Substitutions in a nanobody against a HigA2-like protein

The target is a HigA2-like helix-turn-helix domain-containing protein from Pseudomonas: MSLNQEFESVWDAIEPTAGAASVMKIRYMIMSAMIKKCRAFKVSRSVASKTLNIDILRYDQLLAGDIASFNIDELVELSLRIGLNVHVEVLGA

The starting nanobody, numbered sequentially along its chain, is: QVQLQESGGGLVQAGGSLRLSCAASGSTVSDAAMGWYRQAPGKQREFVAISYEEVTFYAGSVKGRFTISRDNAKNTVYLQMNSLEPEDTAVYYCNVILNNRAYWGQGTQVTVSA

Predicted complex (target, then binder):
């Protein structure tokens, strides 16, 4: 019998540990903002990929939302190239 | 309150393809995560794939073979399963996470014969 469960986030429902879920939350936040910004620019794939300094295949992976293919390091670097400011705040329990 | 209706399961030979559908009703799910889990006999339910806003994520065992997609106008998520293997045999459950709550379908049987 399937029961309704509550989770802190989508990623806590999927990942086996809270640490893995936390990594996915950060990747998701940056990647989602990047995809939305890229779509809003109304430029060709060629212009967008050059702005990001990645090849067209990598750009297509980004727009497809293939979150597993992009780690946090790369997402932070790419986000700056399209004018996003990533700010991190670490809070205690 | 969300109700989920799966369809598309069945019997298929190894190497074959199936497409699962899951229609949601009761609430708009455009902002929800929609996805699929599966449970083989004697095993724990395991994650297969999820579509959440702009991103998709797959279990390693199905990446490259399965494709999740959604049609927000129809409140429906799909799972295209290609290159099926006998180990993909399981009951496949549709899953929606909305407002921090998980909702589940009744499941649809997929059987892959050798």
């Amino acid at each position: 019998m399937s029961l309704n469960q509550e989770f802190e986030s989508v990623w806590d429902a999927i990942e086996p540990t809270a640490g893995a879920a936390s990594v996915m939350k950060i990747r998701y936040m940056i990647m989602s903002a990047m995809i939305k910004k890229c779509r809003a620019f109304k430029v060709s794939r060629s212009v967008a990929s050059k702005t990001l300094n990645i090849d067209i295949l990598r750009y297509d992976q980004l727009l497809a939302g293939d979150i597993a293919s992009f780690n946090i390091d790369e997402l932070v670097e790419l986000s700056l190239r399209i004018g996003l400011n990533v700010h991190v705040e670490v809070l205690g329990a | 309150q969300v109700q989920l209706q799966e369809s598309g399961g069945g019997l298929v030979q190894a190497g074959g393809s199936l497409r699962l559908s899951c229609a949601a009703s009761g609430s708009t799910v455009s902002d929800a995560a929609m996805g699929w889990y599966r449970q083989a006999p004697g095993k724990q339910r395991e994650f297969v794939a999820i579509s959440y806003e702009e991103v998709t994520f797959y279990a390693g065992s199905v990446k490259g073979r399965f494709t999740i997609s959604r049609d927000n106008a129809k409140n429906t998520v799909y799972l295209q399963m290609n290159s099926l293997e006998p180990e993909d045999t399981a009951v496949y459950y549709c899953n929606v996470i909305l407002n921090n709550r998980a909702y589940w379908g009744q499941g649809t049987q997929v059987t892959v014969s050798a």

All structures and effects described here come from computation, and none is measured experimentally.

Problem: What happens when the nanobody's CDR2 receives I50→T and Y52→F?

Solution: The pair is predicted to be strongly deleterious, so the starting design remains the baseline. Originally I50 rests against target I14, and Y52 against target V10, W11 and Y28. The variant has no reliable pose, and neither substitution can be blamed alone.

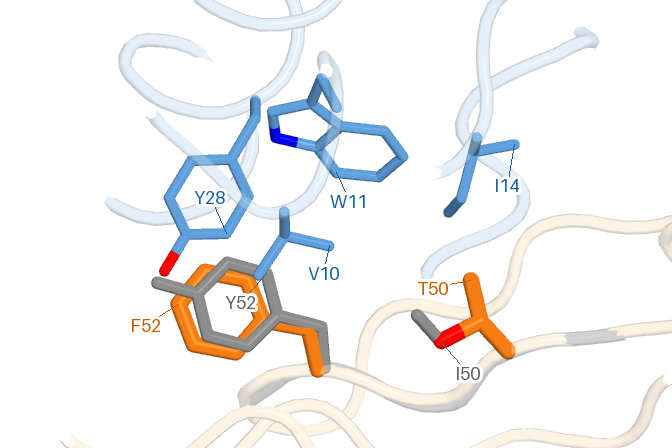
I50→T and Y52→F are laid onto the earlier pose near target V10, W11, I14 and Y28, with old side chains gray, new ones orange and target residues blue. Each close-up shows one of several predicted models, with close polar atoms joined by dashes; the text goes by what most predictions agree on, which may be fewer bonds.

Problem: How does Y52→F fare alongside N100→R in CDR3?

Solution: This variant ranks level with the baseline and is not kept. F52 preserves the tyrosine's contacts and R100 retains the backbone hydrogen bond to target F7, though binder R101 leaves target E6. The hydroxyl at 52 seems dispensable, casting suspicion on I50→T in the previous variant.

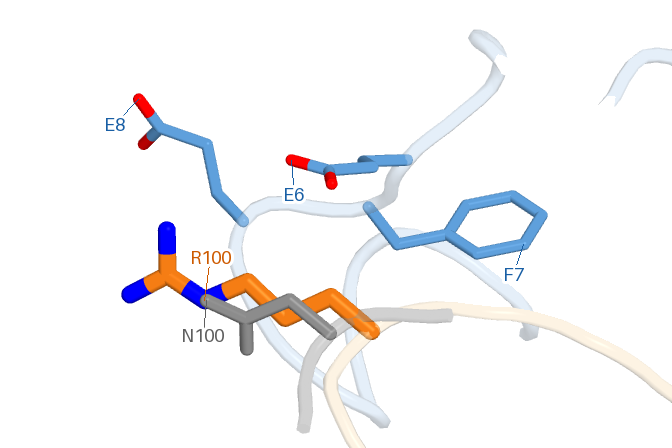
N100→R is shown with target E6, F7 and E8.

Problem: What does N100→S do alone?

Solution: It is predicted to be neutral, and N100 stays. Serine trades packing against target F7 for a hydrogen bond to its backbone. The bond between the main chains persists, which may explain why this position tolerates different side chains.

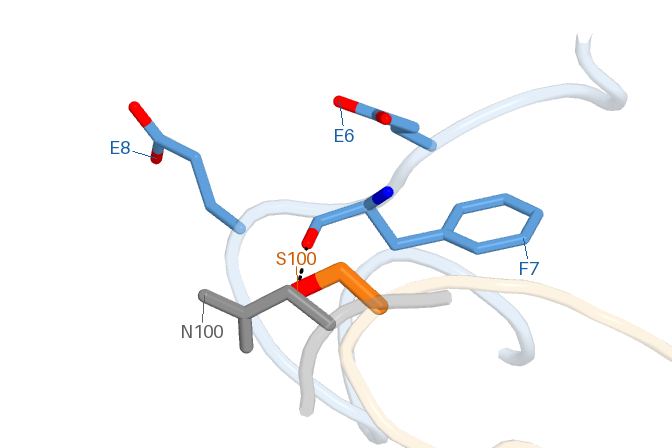
N100→S appears beside target E6, F7 and E8.

Problem: What is the effect of V55→L in CDR2?

Solution: It is expected to reduce affinity and is dropped. Valine nestles among target W11, Y28, M31, G65 and I67, whereas leucine lies against Y28, S32 and I35. Binder Y52 also loses target W11. The longer side chain apparently fits this hydrophobic pocket poorly.

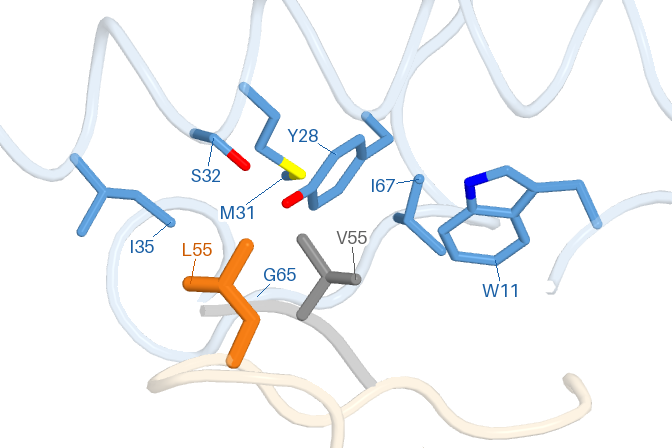
V55→L is shown among target W11, Y28, M31, S32, I35, G65 and I67.

Problem: Does Y103→L in CDR3 matter?

Solution: The variant scores about the same as the baseline, which stands. Neither side chain touches the target consistently, and a new hydrogen bond from binder T56 to the backbone of target G65 brings no evident gain.

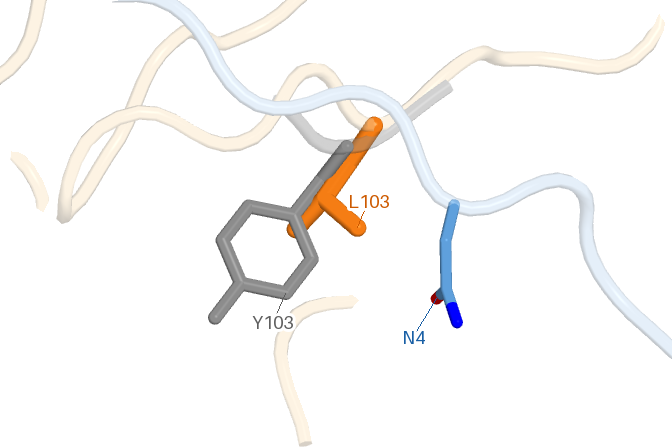
Y103→L is drawn with target N4.

Problem: What follows from F57→V in CDR2?

Solution: The computed effect is neutral, and F57 is retained. The ring spans target W11, I14, M24, I67 and A68, while valine reaches only W11 and I67. Those central contacts may suffice in this setting.

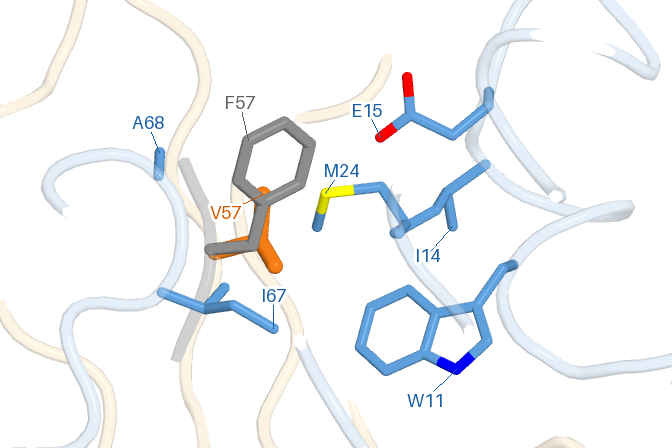
F57→V is shown against target W11, I14, M24, I67 and A68.

Problem: How do V55→Y in CDR2 and A102→G in CDR3 perform together?

Solution: They rank far lower and are discarded. No dependable pose emerges. Tyrosine may be too bulky for the valine's pocket, but glycine could also loosen the backbone where A102 hydrogen-bonds to target Q5.

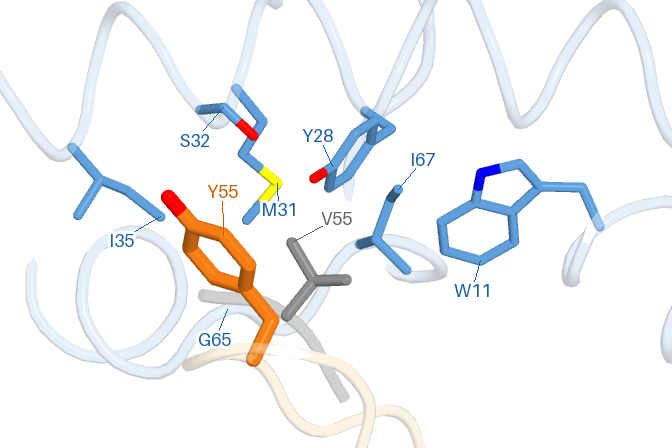
V55→Y appears with target W11, Y28, M31 and I67.

Problem: What about V55→K?

Solution: Lysine is computed to be highly unfavorable, so valine stays. The model cannot place this variant with confidence. A long, charged side chain probably cannot be buried among target W11, M31 and I67.

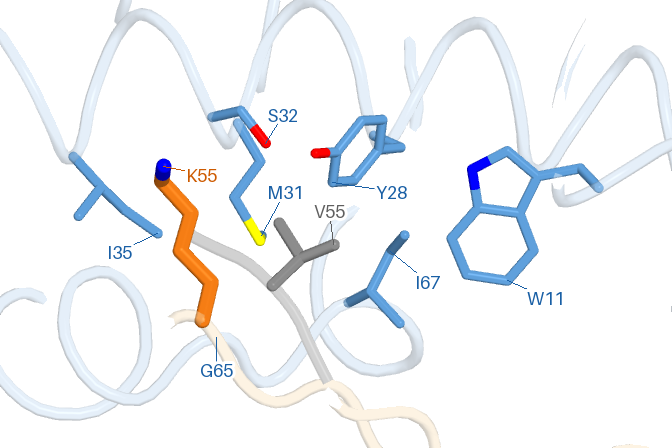
V55→K is drawn among target W11, Y28, M31 and I67.

Problem: What results from V55→I with I97→E in CDR3?

Solution: The variant scores below the baseline and is set aside. I55 keeps the pocket contacts except target G65, while E97 touches target F7 in place of V10. The pose shifts, breaking the backbone bond between binder N100 and target F7. Either the extra bulk or the charge on a hydrophobic surface could be responsible.

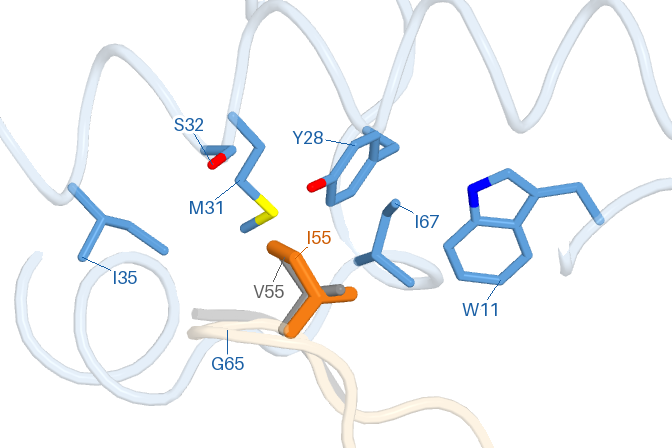
V55→I is shown with target W11, Y28, M31, G65 and I67.

Problem: How does CDR2 respond to I50→L and Y52→V?

Solution: A large loss of affinity is predicted, and the baseline is unchanged. No trustworthy pose is found. Both new residues are hydrophobic, so shape may matter: valine lacks the ring that covers target V10, W11 and Y28, and leucine may meet I14 differently.

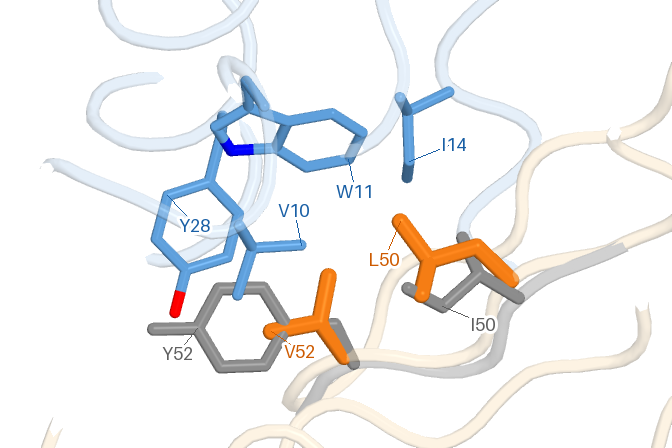
I50→L and Y52→V are overlaid on the earlier pose near target V10, W11, I14 and Y28.

Problem: What does E54→Y in CDR2 do?

Solution: It is expected to enhance affinity and becomes the baseline. Glutamate lies against target S32, I35 and K36 and forms a salt bridge with R39. Tyrosine gives up that bridge and packs against S32, I35 and R39, while binder T56 gains a hydrogen bond to the target G65 backbone. Covering this helix face with a ring seems worth more than an exposed charge pair.

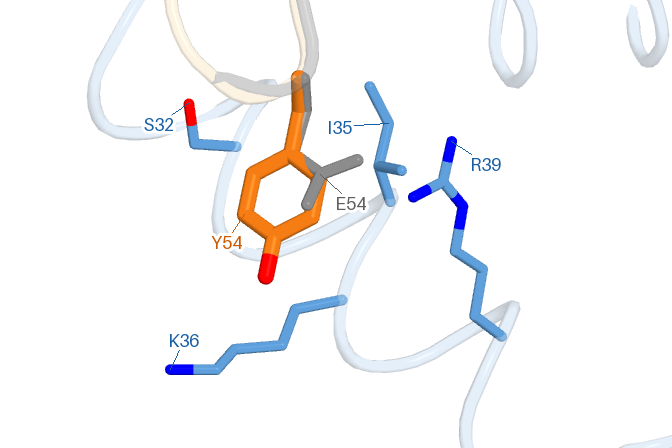
E54→Y is shown beside target S32, I35, K36 and R39.

Problem: With Y54 in place, what comes of N100→L and A102→R in CDR3?

Solution: The pair is predicted to be beneficial, and both are carried forward. L100 keeps its hold on target F7 and adds S9. R102 gives up alanine's backbone bond to target Q5, but lies along F7 and A13 and hydrogen-bonds to the A13 backbone. Binder I97 also gains target A13, and binder Y54 gains target K36. The broader coverage plausibly helps, though the credit cannot be divided.

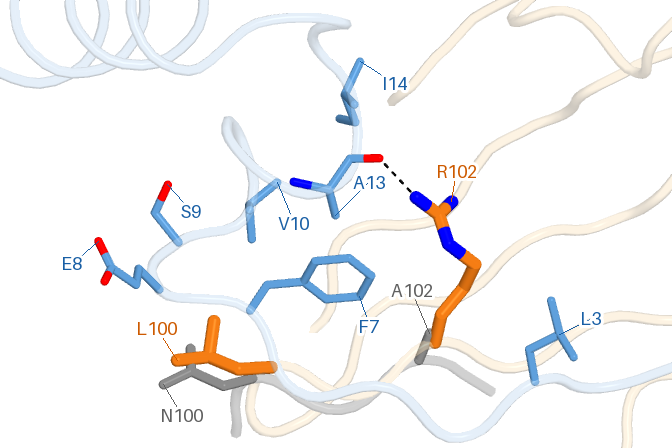
N100→L and A102→R appear with target F7, S9, V10 and A13.

Problem: How does the new baseline take T56→I in CDR2 with R102→I in CDR3?

Solution: The variant ranks lower and is not adopted. I56 preserves the backbone bonds to target G65 and I67. I102 still touches target F7 but loses A13, and cannot donate a side-chain hydrogen bond. Binder I97 also loses target A13, so the arginine's removal is the likelier cause.

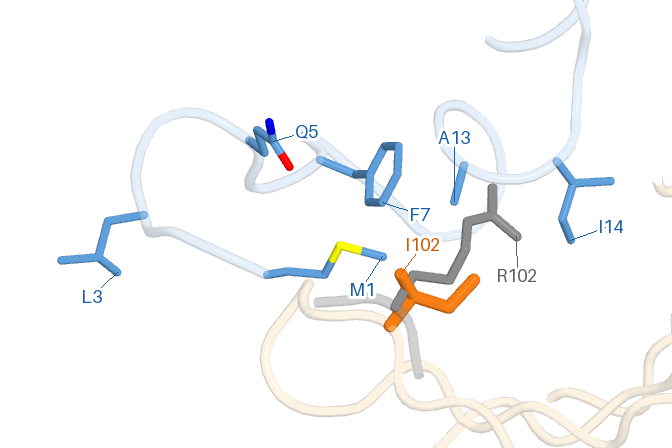
R102→I is drawn with target F7, A13 and I14.

Problem: What if T56→I is paired with Y58→E, also in CDR2?

Solution: This combination scores above the baseline and replaces it. I56 again keeps its backbone bonds. Y58 has no stable contact, and E58 sits near the like-charged target D66, so the contacts do not explain the gain. Neither substitution is tested alone.

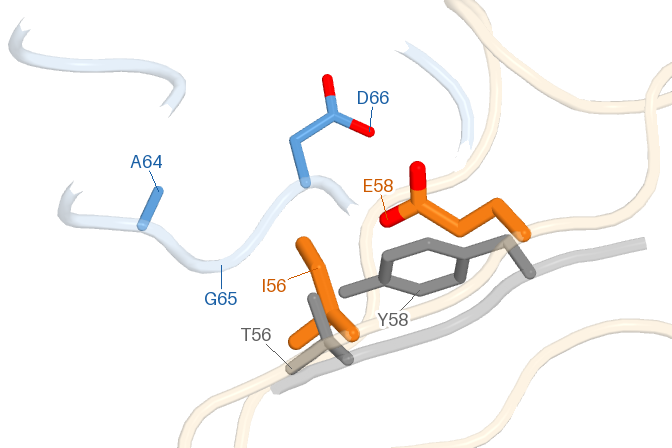
T56→I and Y58→E are shown near target A64, G65 and D66.

Problem: What is the effect of Y52→T in CDR2 with R102→N in CDR3?

Solution: It is computed to be strongly unfavorable, and the baseline holds. T52 hydrogen-bonds to and touches target Y28 but abandons V10 and W11. N102 makes no lasting contact where arginine reaches target E6, F7 and A13. Binder A33 also leaves target V10, and binder E53 loses its bond to target Y28. Shortening both side chains probably strips away too much interface.

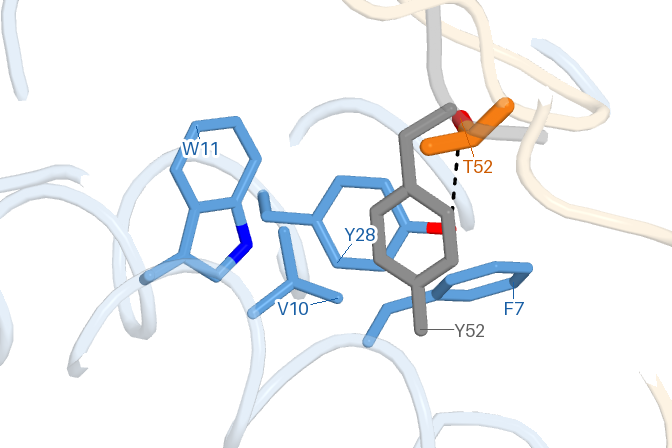
Y52→T appears with target F7, V10, W11 and Y28.

Problem: How do Y52→F and Y54→R in CDR2 compare with the baseline?

Solution: They are expected to reduce affinity and are left out. F52 again matches the tyrosine's contacts. R54 keeps target I35 and K36, loses S32 and brings positive charge near R39. Repulsion is a plausible cause, since Y52→F appears tolerated earlier.

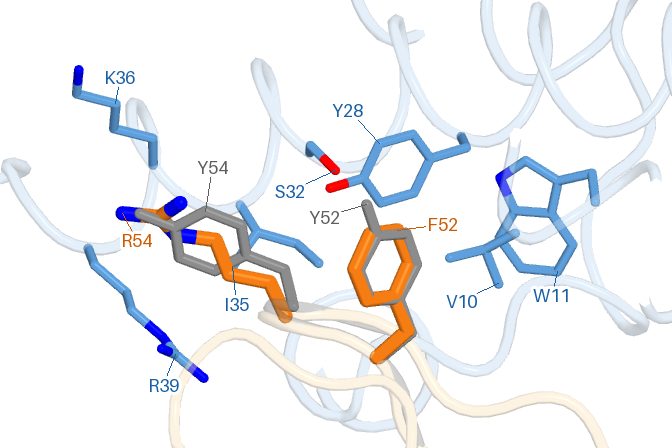
Y52→F and Y54→R are drawn with target V10, W11, Y28, I35, K36 and R39.

Problem: What follows from F57→I in CDR2 and R101→Q in CDR3?

Solution: The variant ranks far below the baseline and is dropped. I57 loses target I14 and A68. Q101 still touches target N4 but loses both the hydrogen bond to its backbone and the contact with E6. Binder I56 loses its backbone bond to target I67. Because F57→V is neutral in the starting design, the missing ring may not be the whole explanation.

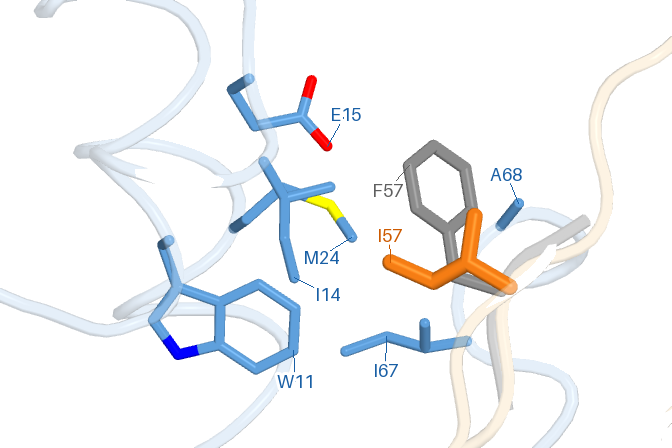
F57→I is shown against target W11, I14, M24, I67 and A68.

Problem: What do Y52→S in CDR2 and L100→M in CDR3 do?

Solution: They are predicted to be severely deleterious and are not retained. The pose shifts: S52 meets target F7 in place of V10, W11 and Y28, and M100 moves from target Q5, F7 and S9 toward M1, keeping a backbone bond to E6. Losing the ring at 52 may unseat the binder, although methionine could contribute.

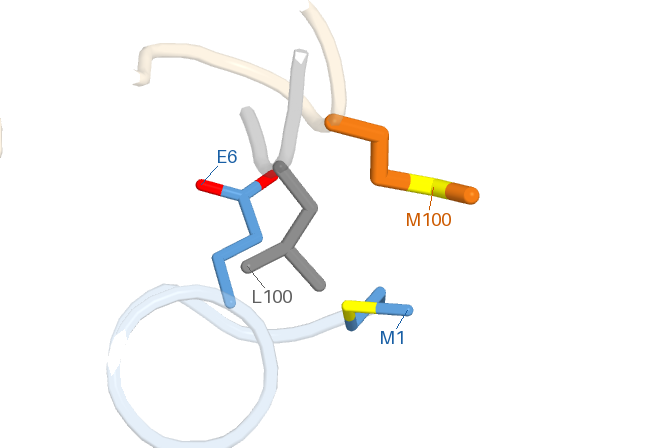
L100→M is shown near target M1 and E6, with the old binder laid onto the new pose.

The best design carries E54→Y, T56→I, Y58→E, N100→L and A102→R, and ranks far above the start with a confidently predicted interface: QVQLQESGGGLVQAGGSLRLSCAASGSTVSDAAMGWYRQAPGKQREFVAISYEYVIFEAGSVKGRFTISRDNAKNTVYLQMNSLEPEDTAVYYCNVILNLRRYWGQGTQVTVSA

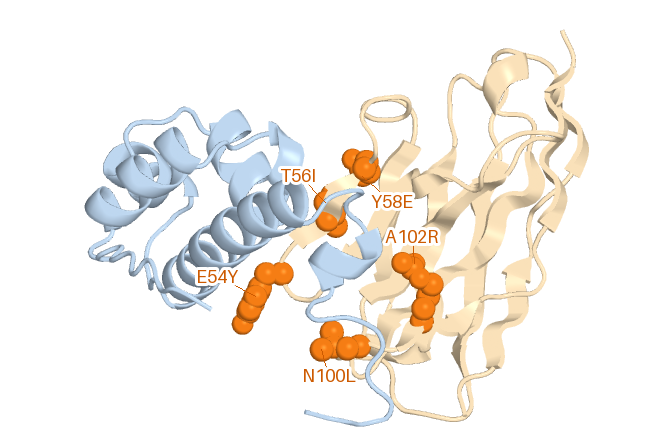
The final complex shows the target in pale blue and the binder in pale orange, with substituted side chains as orange spheres.

Against this target, the predictions favor a hydrophobic CDR2 core: a small valine at 55 in the target's W11, M31 and I67 pocket, an aromatic ring at 52, isoleucine at 50 and a nonpolar residue at 57, with phenylalanine the safest choice. Tyrosine at 54 suits the helix bearing target I35 and R39. Backbone bonds from binder 56 and 100 secure the edges, with I56 and E58 favored as a pair. In CDR3, the predictions favor L100 with R102 around target F7 and A13, while retaining I97 and R101. They argue against larger or charged residues at 55 and positive charge at 54, and, from paired substitutions only, against removing the ring at 52 or shortening the arginines at 101 and 102.